The starting design was a 94-residue minibinder with three helices, modelled against the ribonuclease P protein component of an unclassified Candidatus Latescibacteria bacterium.

Target sequence: MKGTLRSQRDIRRVLSEGNRKRGKTLDIRYRRAEQVRMAILVGRKHGNAVRRNRIKRRLREVWRKKRPYLSGTWEVLILPQRTARNGSVSQWDEELSDLLKSAGLMERNMVLRSP

Starting sequence: SPEDFDEYEIEIVLAIIKKYLEENGLSEEVKEMIKEWLAAANKYEAEVAAALKENPEEQDKIAYGLLKEAKEIVKELVKEYAAGGGKAAAKKKQ

This is the structural model for those sequences.
Amino acid sequence: MKGTLRSQRDIRRVLSEGNRKRGKTLDIRYRRAEQVRMAILVGRKHGNAVRRNRIKRRLREVWRKKRPYLSGTWEVLILPQRTARNGSVSQWDEELSDLLKSAGLMERNMVLRSP
Amino acid sequence: SPEDFDEYEIEIVLAIIKKYLEENGLSEEVKEMIKEWLAAANKYEAEVAAALKENPEEQDKIAYGLLKEAKEIVKELVKEYAAGGGKAAAKKKQ
């Protein structure tokens, strides 16, 4: 998929060198980069492959709505915690917005109406 | 246990192991903690290796690599403290 962080090297770099913000049910790691890429890392504690892929698909939908509002170019990892049992797109949408804003990834390009 | 193993928090576990070694050396308690972790890591590695043969996914490759690196770090730490890096062993060498 376009905008997917696929390289093992790049994913490991974000995990080891990236910044971290942790919410109630989502954890993000992020790092400045040359283009916007994202991956969703769902650990095996979340169940079998079918269950993990379902979580990935729903979080991709949430990310798709946020992607146009990112300020700058970042590599982002989204890691659902065990408490992410609520599969609600609206819950994850709100939490991911808060995390991205707290990390400084959303507000930099979206302040267009400021003097 | 392997079902409790979190492959994306391995660096946290490594920091705990390092702190225990610095504080206690290679005591029997630390040896047992390391043995238990290595047993869980080995079981998880076998599960991931089997999964990779059935359906190779990038996230499983990443987890496998992180795990192998962590195991090597733990083994090198044990070797270092057994060879005289620990307090009791270092005193005997002096």
């Amino acid at each position: 998929m376009k905008g997917t962080l696929r390289s093992q090297r790049d994913i490991r770099r974000v995990l080891s060198e990236g910044n971290r913000k942790r919410g109630k049910t989502l954890d993000i790691r992020y790092r400045r980069a040359e283009q916007v890429r994202m991956a969703i890392l769902v650990g095996r504690k979340h169940g079998n492959a079918v269950r993990r892929n379902r979580i990935k698909r729903r979080l991709r939908e949430v990310w798709r709505k946020k992607r146009p509002y990112l300020s700058g170019t970042w590599e982002v990892l989204i890691l659902p915690q065990r408490t992410a049992r609520n599969g609600s797109v609206s819950q994850w949408d709100e939490e991911l917005s808060d995390l991205l804003k707290s990390a400084g990834l959303m507000e930099r390009n979206m302040v267009l109406r400021s003097p | 246990s392997p079902e409790d193993f979190d492959e994306y928090e391995i660096e946290i576990v490594l920091a705990i192991i390092k702190k225990y070694l610095e504080e206690n050396g290679l005591s029997e308690e630390v040896k047992e903690m390391i043995k238990e972790w290595l047993a869980a890591a080995n079981k998880y590695e076998a599960e991931v290796a089997a999964a990779l043969k059935e359906n190779p996914e990038e996230q499983d490759k990443i987890a496998y690599g992180l795990l192998k690196e962590a195991k090597e770090i733990v083994k090198e730490l044990v070797k270092e403290y057994a060879a005289g890096g620990g307090k009791a062993a270092a005193k005997k060498k002096q």

The binder's acidic N-terminal loop and first helix lay along the target's Leu41 to Lys45, while its second helix reached target Arg44. Its third helix ran from the target's Ile40 strand to the helix bearing Gln8, Ile11 and Arg12.

All structures and outcomes here were computed, and none was measured in an assay. Each variant was built from and compared with the best design so far, and its mutations, all in the binder, were discarded unless stated otherwise.

## Variant 1: F5M and V48S

Phe5, in the N-terminal loop, had no stable contact, and Val48 in helix 2 grazed target Arg44. In this variant, the predicted interaction was greatly strengthened, and both mutations were kept. Met5 only brushed target Lys45, and Ser48 held no lasting contact. Binder Asp4, Asp6 and Ile12 gained contacts while Tyr8 left target Leu79, so the benefit may have been indirect.

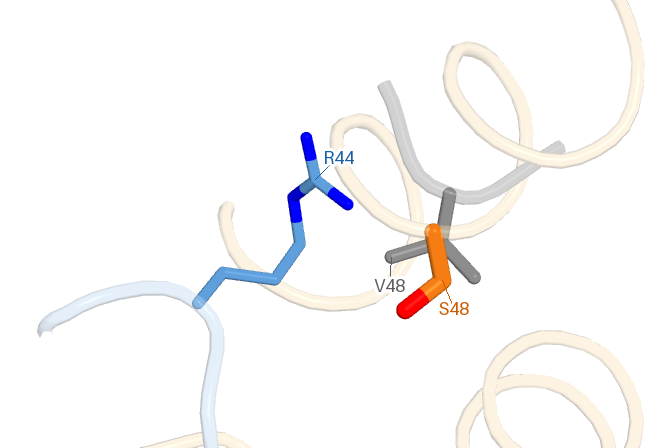
V48S beside target Arg44, with the old side chain gray, the new one orange and target residues blue. Throughout, dashed lines are the polar contacts of just the one model drawn; the discussion ignores those that don't recur across predictions.

## Variant 2: A51M and E58M

Ala51 in helix 2 lightly touched target Arg44, and Glu58 in helix 3 had no regular partner. The predicted effect on binding was a large reduction. The binder could not be placed reliably, and the sparse original contacts did not explain why.

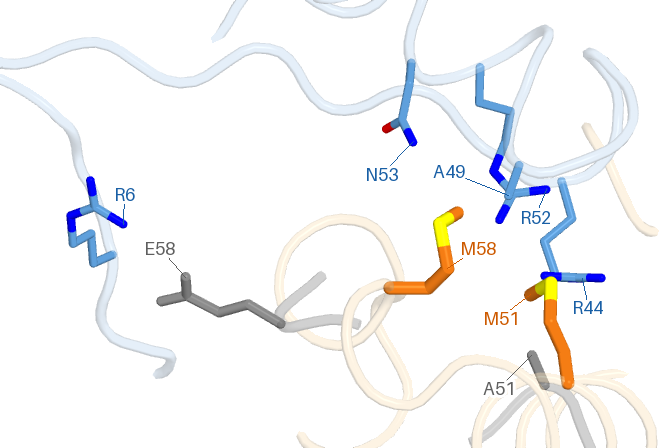
A51M and E58M, overlaid on the earlier pose, near target Arg6, Arg44 and Arg52.

## Variant 3: E11W

Glu11 in helix 1 formed a salt bridge with target Arg12 and rested against Leu15. Under E11W, predicted binding was better, and the mutation was carried forward. Tryptophan lay against both residues. Its broad ring probably covered the leucine and the long arginine side chain well enough to outweigh the lost charge pair.

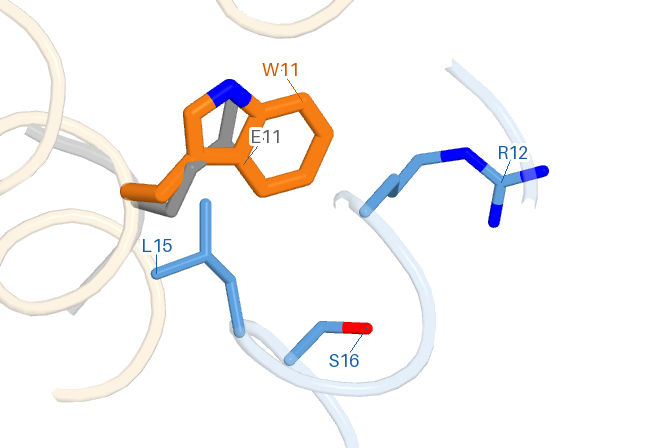
E11W with target Arg12, Leu15 and Ser16.

## Variant 4: W11M, Q59D and I62L

Trp11 covered target Arg12 and Leu15. In helix 3, Gln59 hydrogen-bonded to the target's Ile40 backbone and Lys56 and leaned on Leu41, while Ile62 met Gln8 and Ile11. With these mutations, predicted affinity fell. Leu62 kept its partners, but Met11 held only Leu15, and Asp59 made just a salt bridge to Lys56. Either the missing ring or the lost backbone bond could have been responsible.

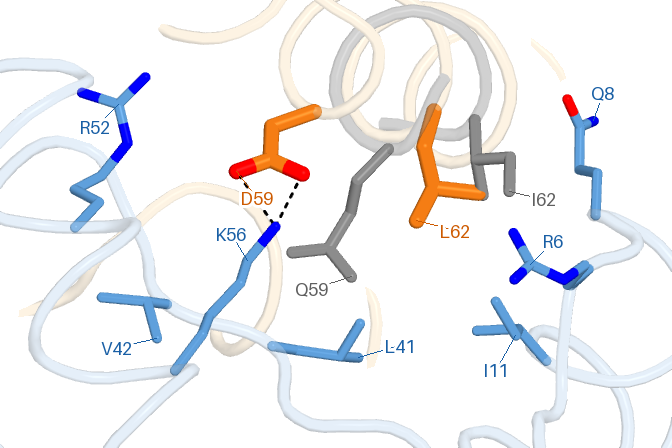
Q59D and I62L near target Gln8, Ile11, Leu41 and Lys56.

## Variant 5: Y8Q, E9Q and I12E

In helix 1, Tyr8 lay on target Leu41 and Gly43, Glu9 paired with Lys45, and Ile12 touched Arg29. In the model, these mutations seemed to hurt binding badly. No dependable arrangement emerged, plausibly because nonpolar surface and a salt bridge were removed together.

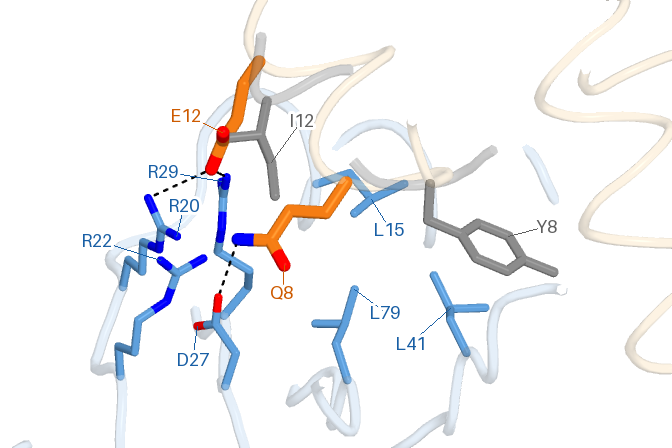
Y8Q and I12E near target Arg29, Leu41 and Leu79.

## Variant 6: E69R

Glu69 in helix 3 hydrogen-bonded to target Gln8 and lay against Arg12, forming a salt bridge. According to the model, E69R probably impaired recognition severely. Arg69 still touched Arg12, but attraction had presumably become repulsion. The bonds to Gln8 from this residue and binder Gly65 also disappeared.

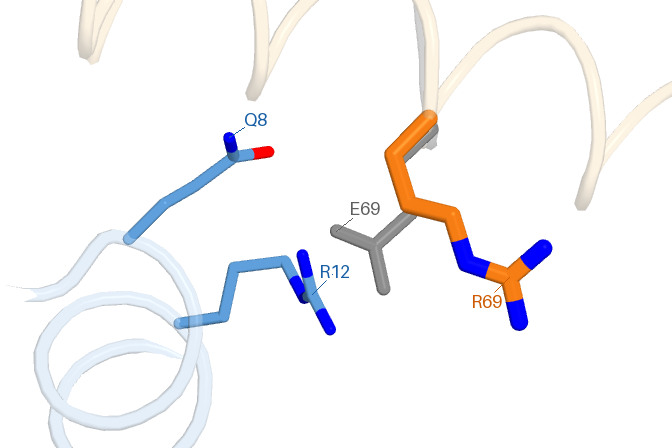
E69R with target Gln8 and Arg12.

## Variant 7: Q59R

Gln59 bonded to the target's Ile40 backbone and Lys56 and touched Leu41. In the Q59R variant, the predicted interaction was weakened. Arginine merely skimmed Lys56, and binder Glu7 lost its salt bridge to target Arg44. A long, positive side chain probably suited this basic site less than a neutral amide able to pair with the strand.

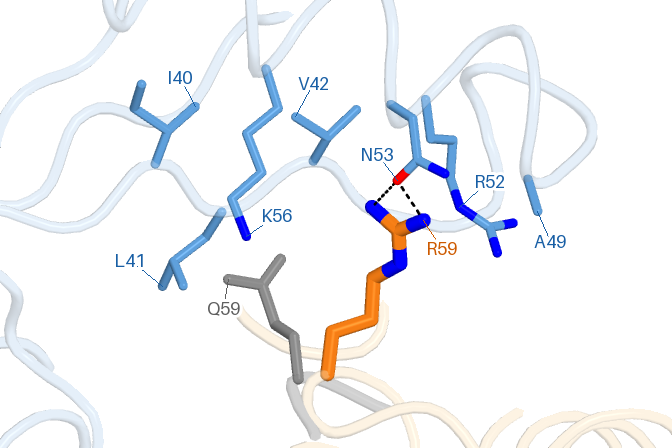
Q59R near target Ile40, Leu41 and Lys56.

## Variant 8: E47L and E69Y

Glu47 in helix 2 had marginal contact with target Arg44, while Glu69 engaged Gln8 and Arg12. The computed effect on binding was a reduction. Leu47 settled against Arg44 and Tyr69 against Arg12, but the hydrogen bond and salt bridge at position 69 were gone. Packing apparently could not replace them, although neither mutation was tested alone.

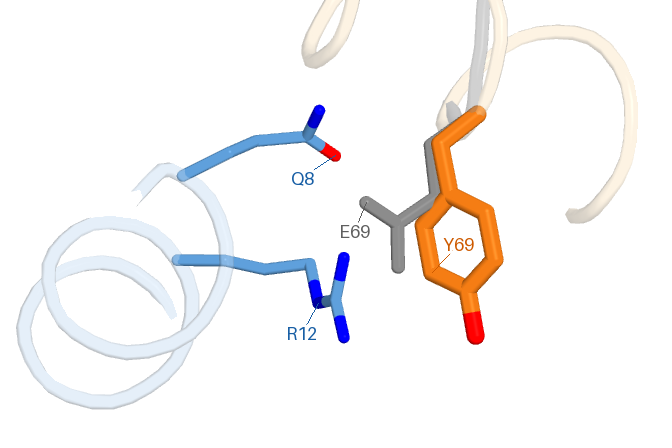
E69Y with target Gln8 and Arg12.

## Variant 9: E58V, Q59E and L66A

In helix 3, Glu58 grazed target Arg6, Gln59 held the Ile40 backbone, Leu41 and Lys56, and Leu66 rested on Gln8 and Arg12. Under these mutations, predicted binding was far worse. The pose became uncertain. Glutamate lacks glutamine's hydrogen-bond donor and alanine offers little surface, so the helix may have loosened at both sites.

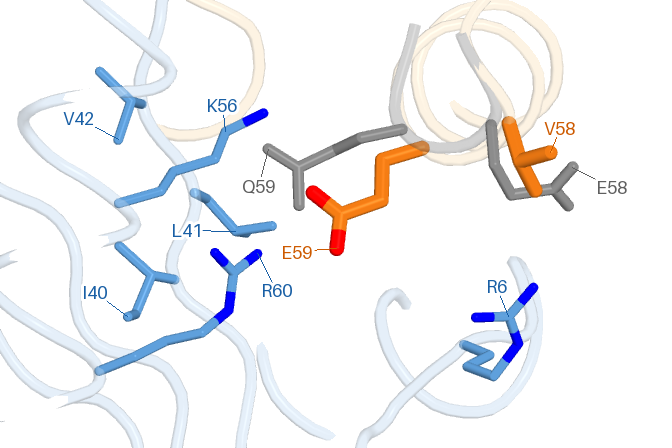
Q59E and E58V, overlaid on the earlier pose, near target Arg6, Ile40 and Lys56.

## Variant 10: E7K

Glu7, in the N-terminal loop, lay along target Gly43 and Arg44, bonding to both the backbone and the charged tip of the arginine. With E7K, predicted affinity fell sharply. Lysine retained only faint contact with Gly43, and binder Asp4, Tyr8 and Ser48 lost contacts too. Reversing the charge probably unsettled this whole patch.

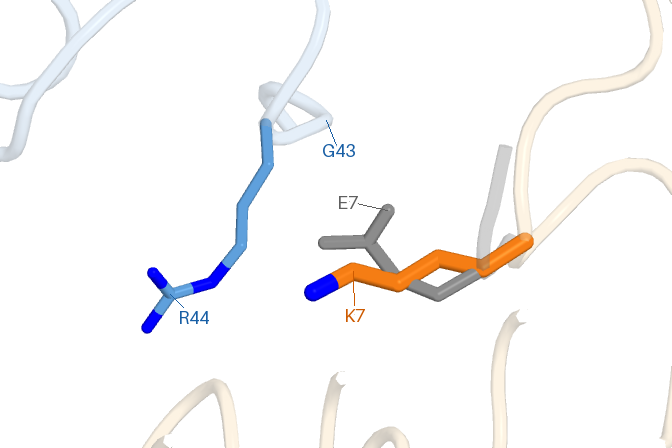
E7K with target Gly43 and Arg44.

## Variant 11: E9Y and G65D

Glu9 formed a salt bridge with target Lys45, and the backbone of Gly65 in helix 3 bonded to Gln8. In the model, this pair seemed to hurt binding. Tyr9 touched and hydrogen-bonded to target Asp27, while Asp65 kept the backbone bond and added packing on Gln8. These gains may not have offset losing the Lys45 bridge and binder Asp6's contact with Gly43.

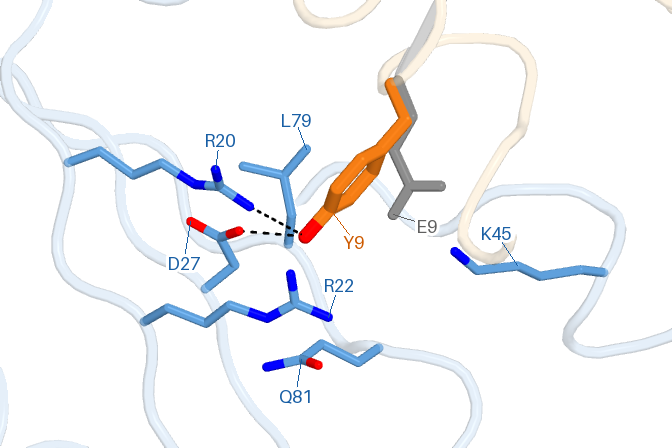
E9Y near target Arg22, Asp27 and Lys45.

## Variant 12: W11M, Q59D and D60N

Trp11 covered target Arg12 and Leu15, Gln59 held the Ile40 backbone, Leu41 and Lys56, and neighbouring Asp60 paired with Arg44. The model indicated that these mutations probably impaired recognition. Met11 kept both partners this time, but Asp59 again held only Lys56, and Asn60 scarcely reached Arg44 and Arg52. The lost backbone bond and Arg44 salt bridge were plausible causes.

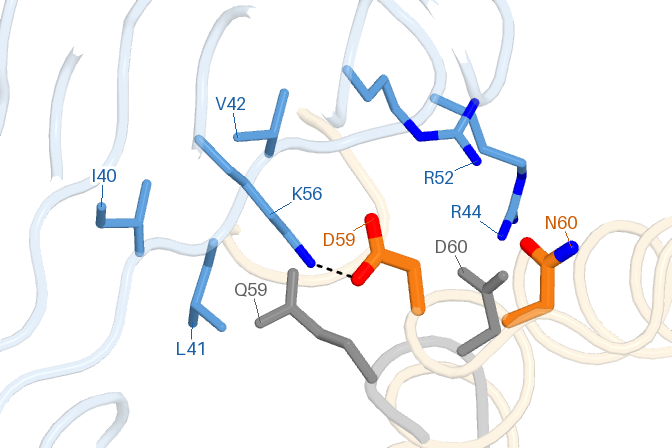
Q59D and D60N near target Ile40, Arg44, Arg52 and Lys56.

## Variant 13: D4E, E7N and Y8D

Asp4 paired with target Arg82 and bonded through its backbone to Lys45, while Glu7 and Tyr8 together covered Leu41, Gly43 and Arg44. In this variant, the predicted interaction was greatly weakened. No trustworthy pose remained, perhaps because position 7 lost its charge while position 8 brought one to a nonpolar surface.

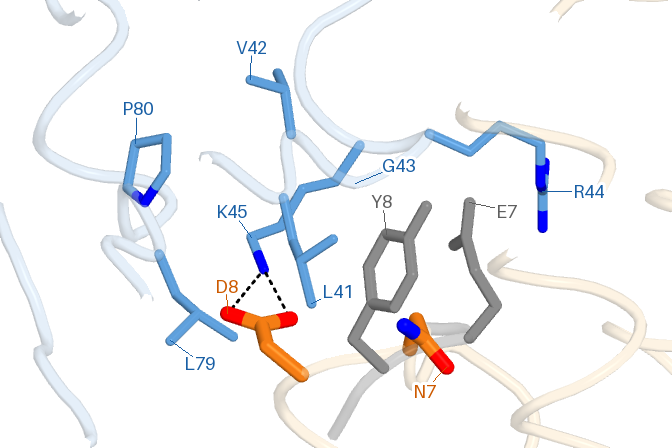
Y8D and E7N near target Leu41, Gly43 and Arg44.

## Variant 14: W11K

Trp11 rested on target Arg12 and Leu15. The predicted effect of W11K on binding was a large reduction. The model found no convincing placement. Lysine removed the ring and probably added repulsion from Arg12, which would explain why even the original glutamate had fared better.

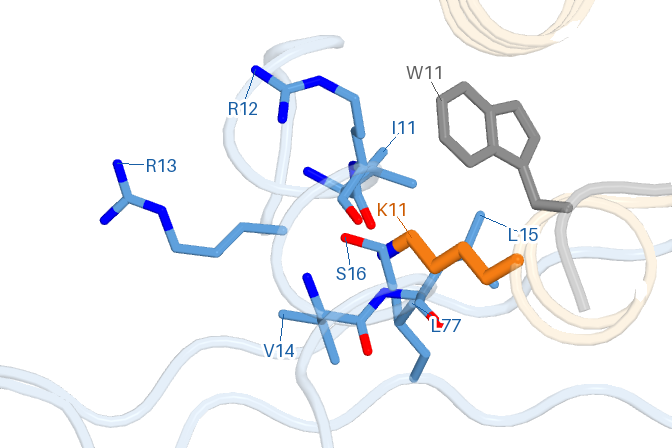
W11K, overlaid on the earlier pose, near target Arg12, Leu15 and Ser16.

## Variant 15: D6N, E9P and E58V

Asp6 and Glu9 both formed salt bridges with target Lys45, Asp6 also touched Gly43, and Glu58 brushed Arg6. Under these mutations, predicted binding was much worse. The binder had no well-defined position. Both acids serving Lys45 were gone, and proline may also have distorted helix 1.

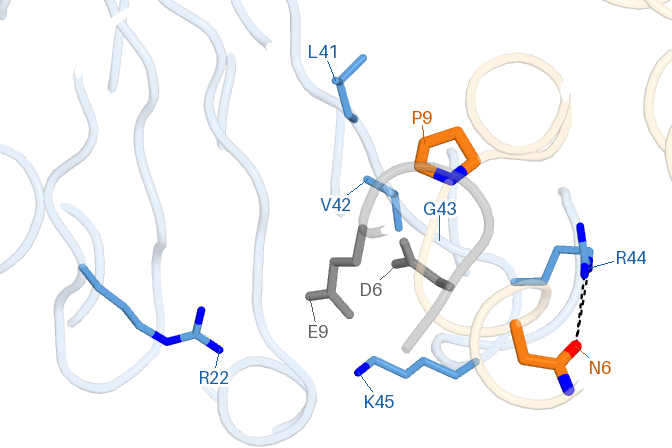
D6N and E9P near target Gly43 and Lys45.

## Variant 16: Y8F, I62L and E69D

Tyr8 lay on target Leu41 and Gly43, Ile62 met Gln8 and Ile11, and Glu69 engaged Gln8 and Arg12. With these mutations, predicted affinity rose, and all three were kept. Leu62 and Asp69 preserved their contacts, while Phe8 added target Val42. Binder Gln59 exchanged its hydrogen bond to Lys56 for one to the Val42 backbone. Removing the hydroxyl may have allowed a closer fit, but no single mutation could be credited.

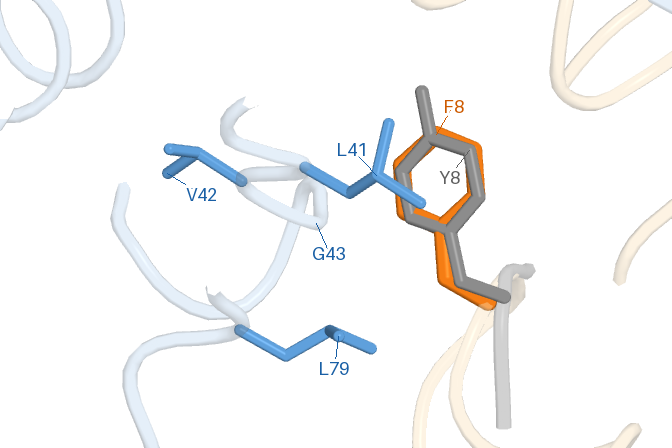
Y8F with target Leu41, Val42, Gly43 and Leu79.

## Variant 17: E7W and D60T

Glu7 lay along target Gly43 and Arg44, and both it and Asp60 formed salt bridges with Arg44; Asp60 also paired with Arg52. In the model, these mutations seemed to hurt binding considerably. Trp7 moved to target Leu41, Thr60 made only a hydrogen bond to Arg44, and binder Glu47 lost its bridge there. Stripping Arg44 of acidic partners was the likely cost.

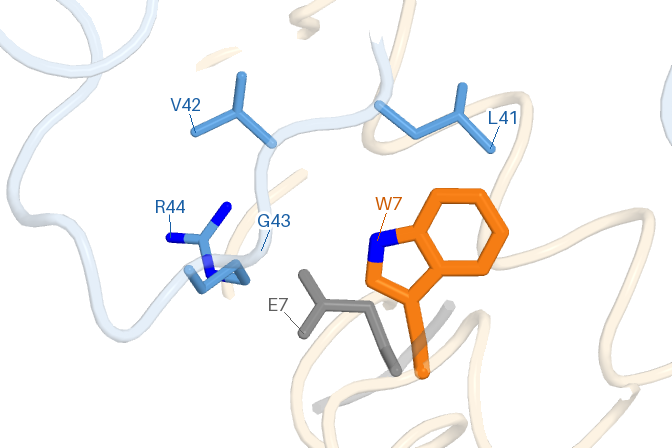
E7W near target Leu41, Gly43 and Arg44.

## Variant 18: F8Y, Y44I and D69E

Phe8 covered target Leu41 to Gly43, the backbone of Tyr44 in helix 2 bonded to target Arg44, and Asp69 engaged Gln8 and Arg12. According to the model, these mutations probably impaired recognition severely. Tyr8 lost Val42, Ile44 had no persistent contact, and Glu69 kept its polar bonds but no longer lay against Arg12. Since Tyr8 and Glu69 had served in earlier leading designs, Y44I may have contributed, though it was not isolated.

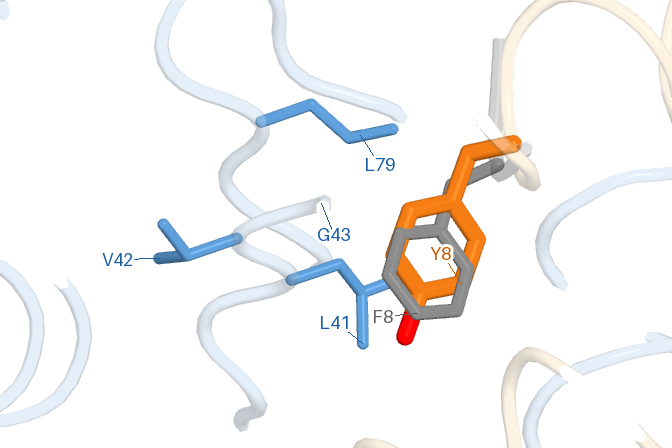
F8Y with target Leu41, Val42, Gly43 and Leu79.

## What the predictions favored

The best design overall was variant 16, carrying F5M, Y8F, E11W, V48S, I62L and E69D. Its interface was modelled with confidence, and its predicted binding was far better than that of the starting design.

Final sequence: SPEDMDEFEIWIVLAIIKKYLEENGLSEEVKEMIKEWLAAANKYEAESAAALKENPEEQDKLAYGLLKDAKEIVKELVKEYAAGGGKAAAKKKQ

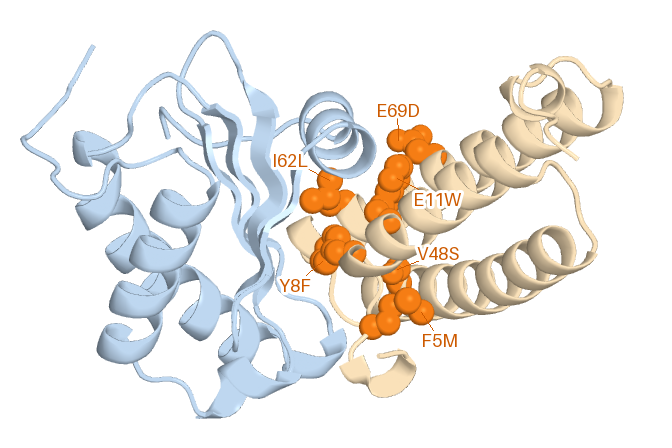
The final complex, with the target pale blue, the binder pale orange and side chains differing from the start as orange spheres.

Against this basic surface, the predictions favored acids at binder positions 7 and 69, facing target Arg44 and Arg12. Acids at 4, 6, 9 and 60 served Arg82, Lys45, Arg44 and Arg52, although these positions were changed only in combinations. Between the charges, the preferred side chains were tryptophan at 11 over target Arg12 and Leu15, an aromatic ring at 8 over Leu41 to Gly43, and glutamine at 59 to bond with the strand backbone. Leucines at 62 and 66 supplied packing against the target's Gln8 helix.

The clearest things to avoid were positive side chains at 7, 11, 59 and 69, each of which lowered predicted binding on its own. Variants that put an acid at 59, removed the ring at 8 or 11, or replaced the acids at 7, 9 or 69 with bulky aromatics were also disfavored.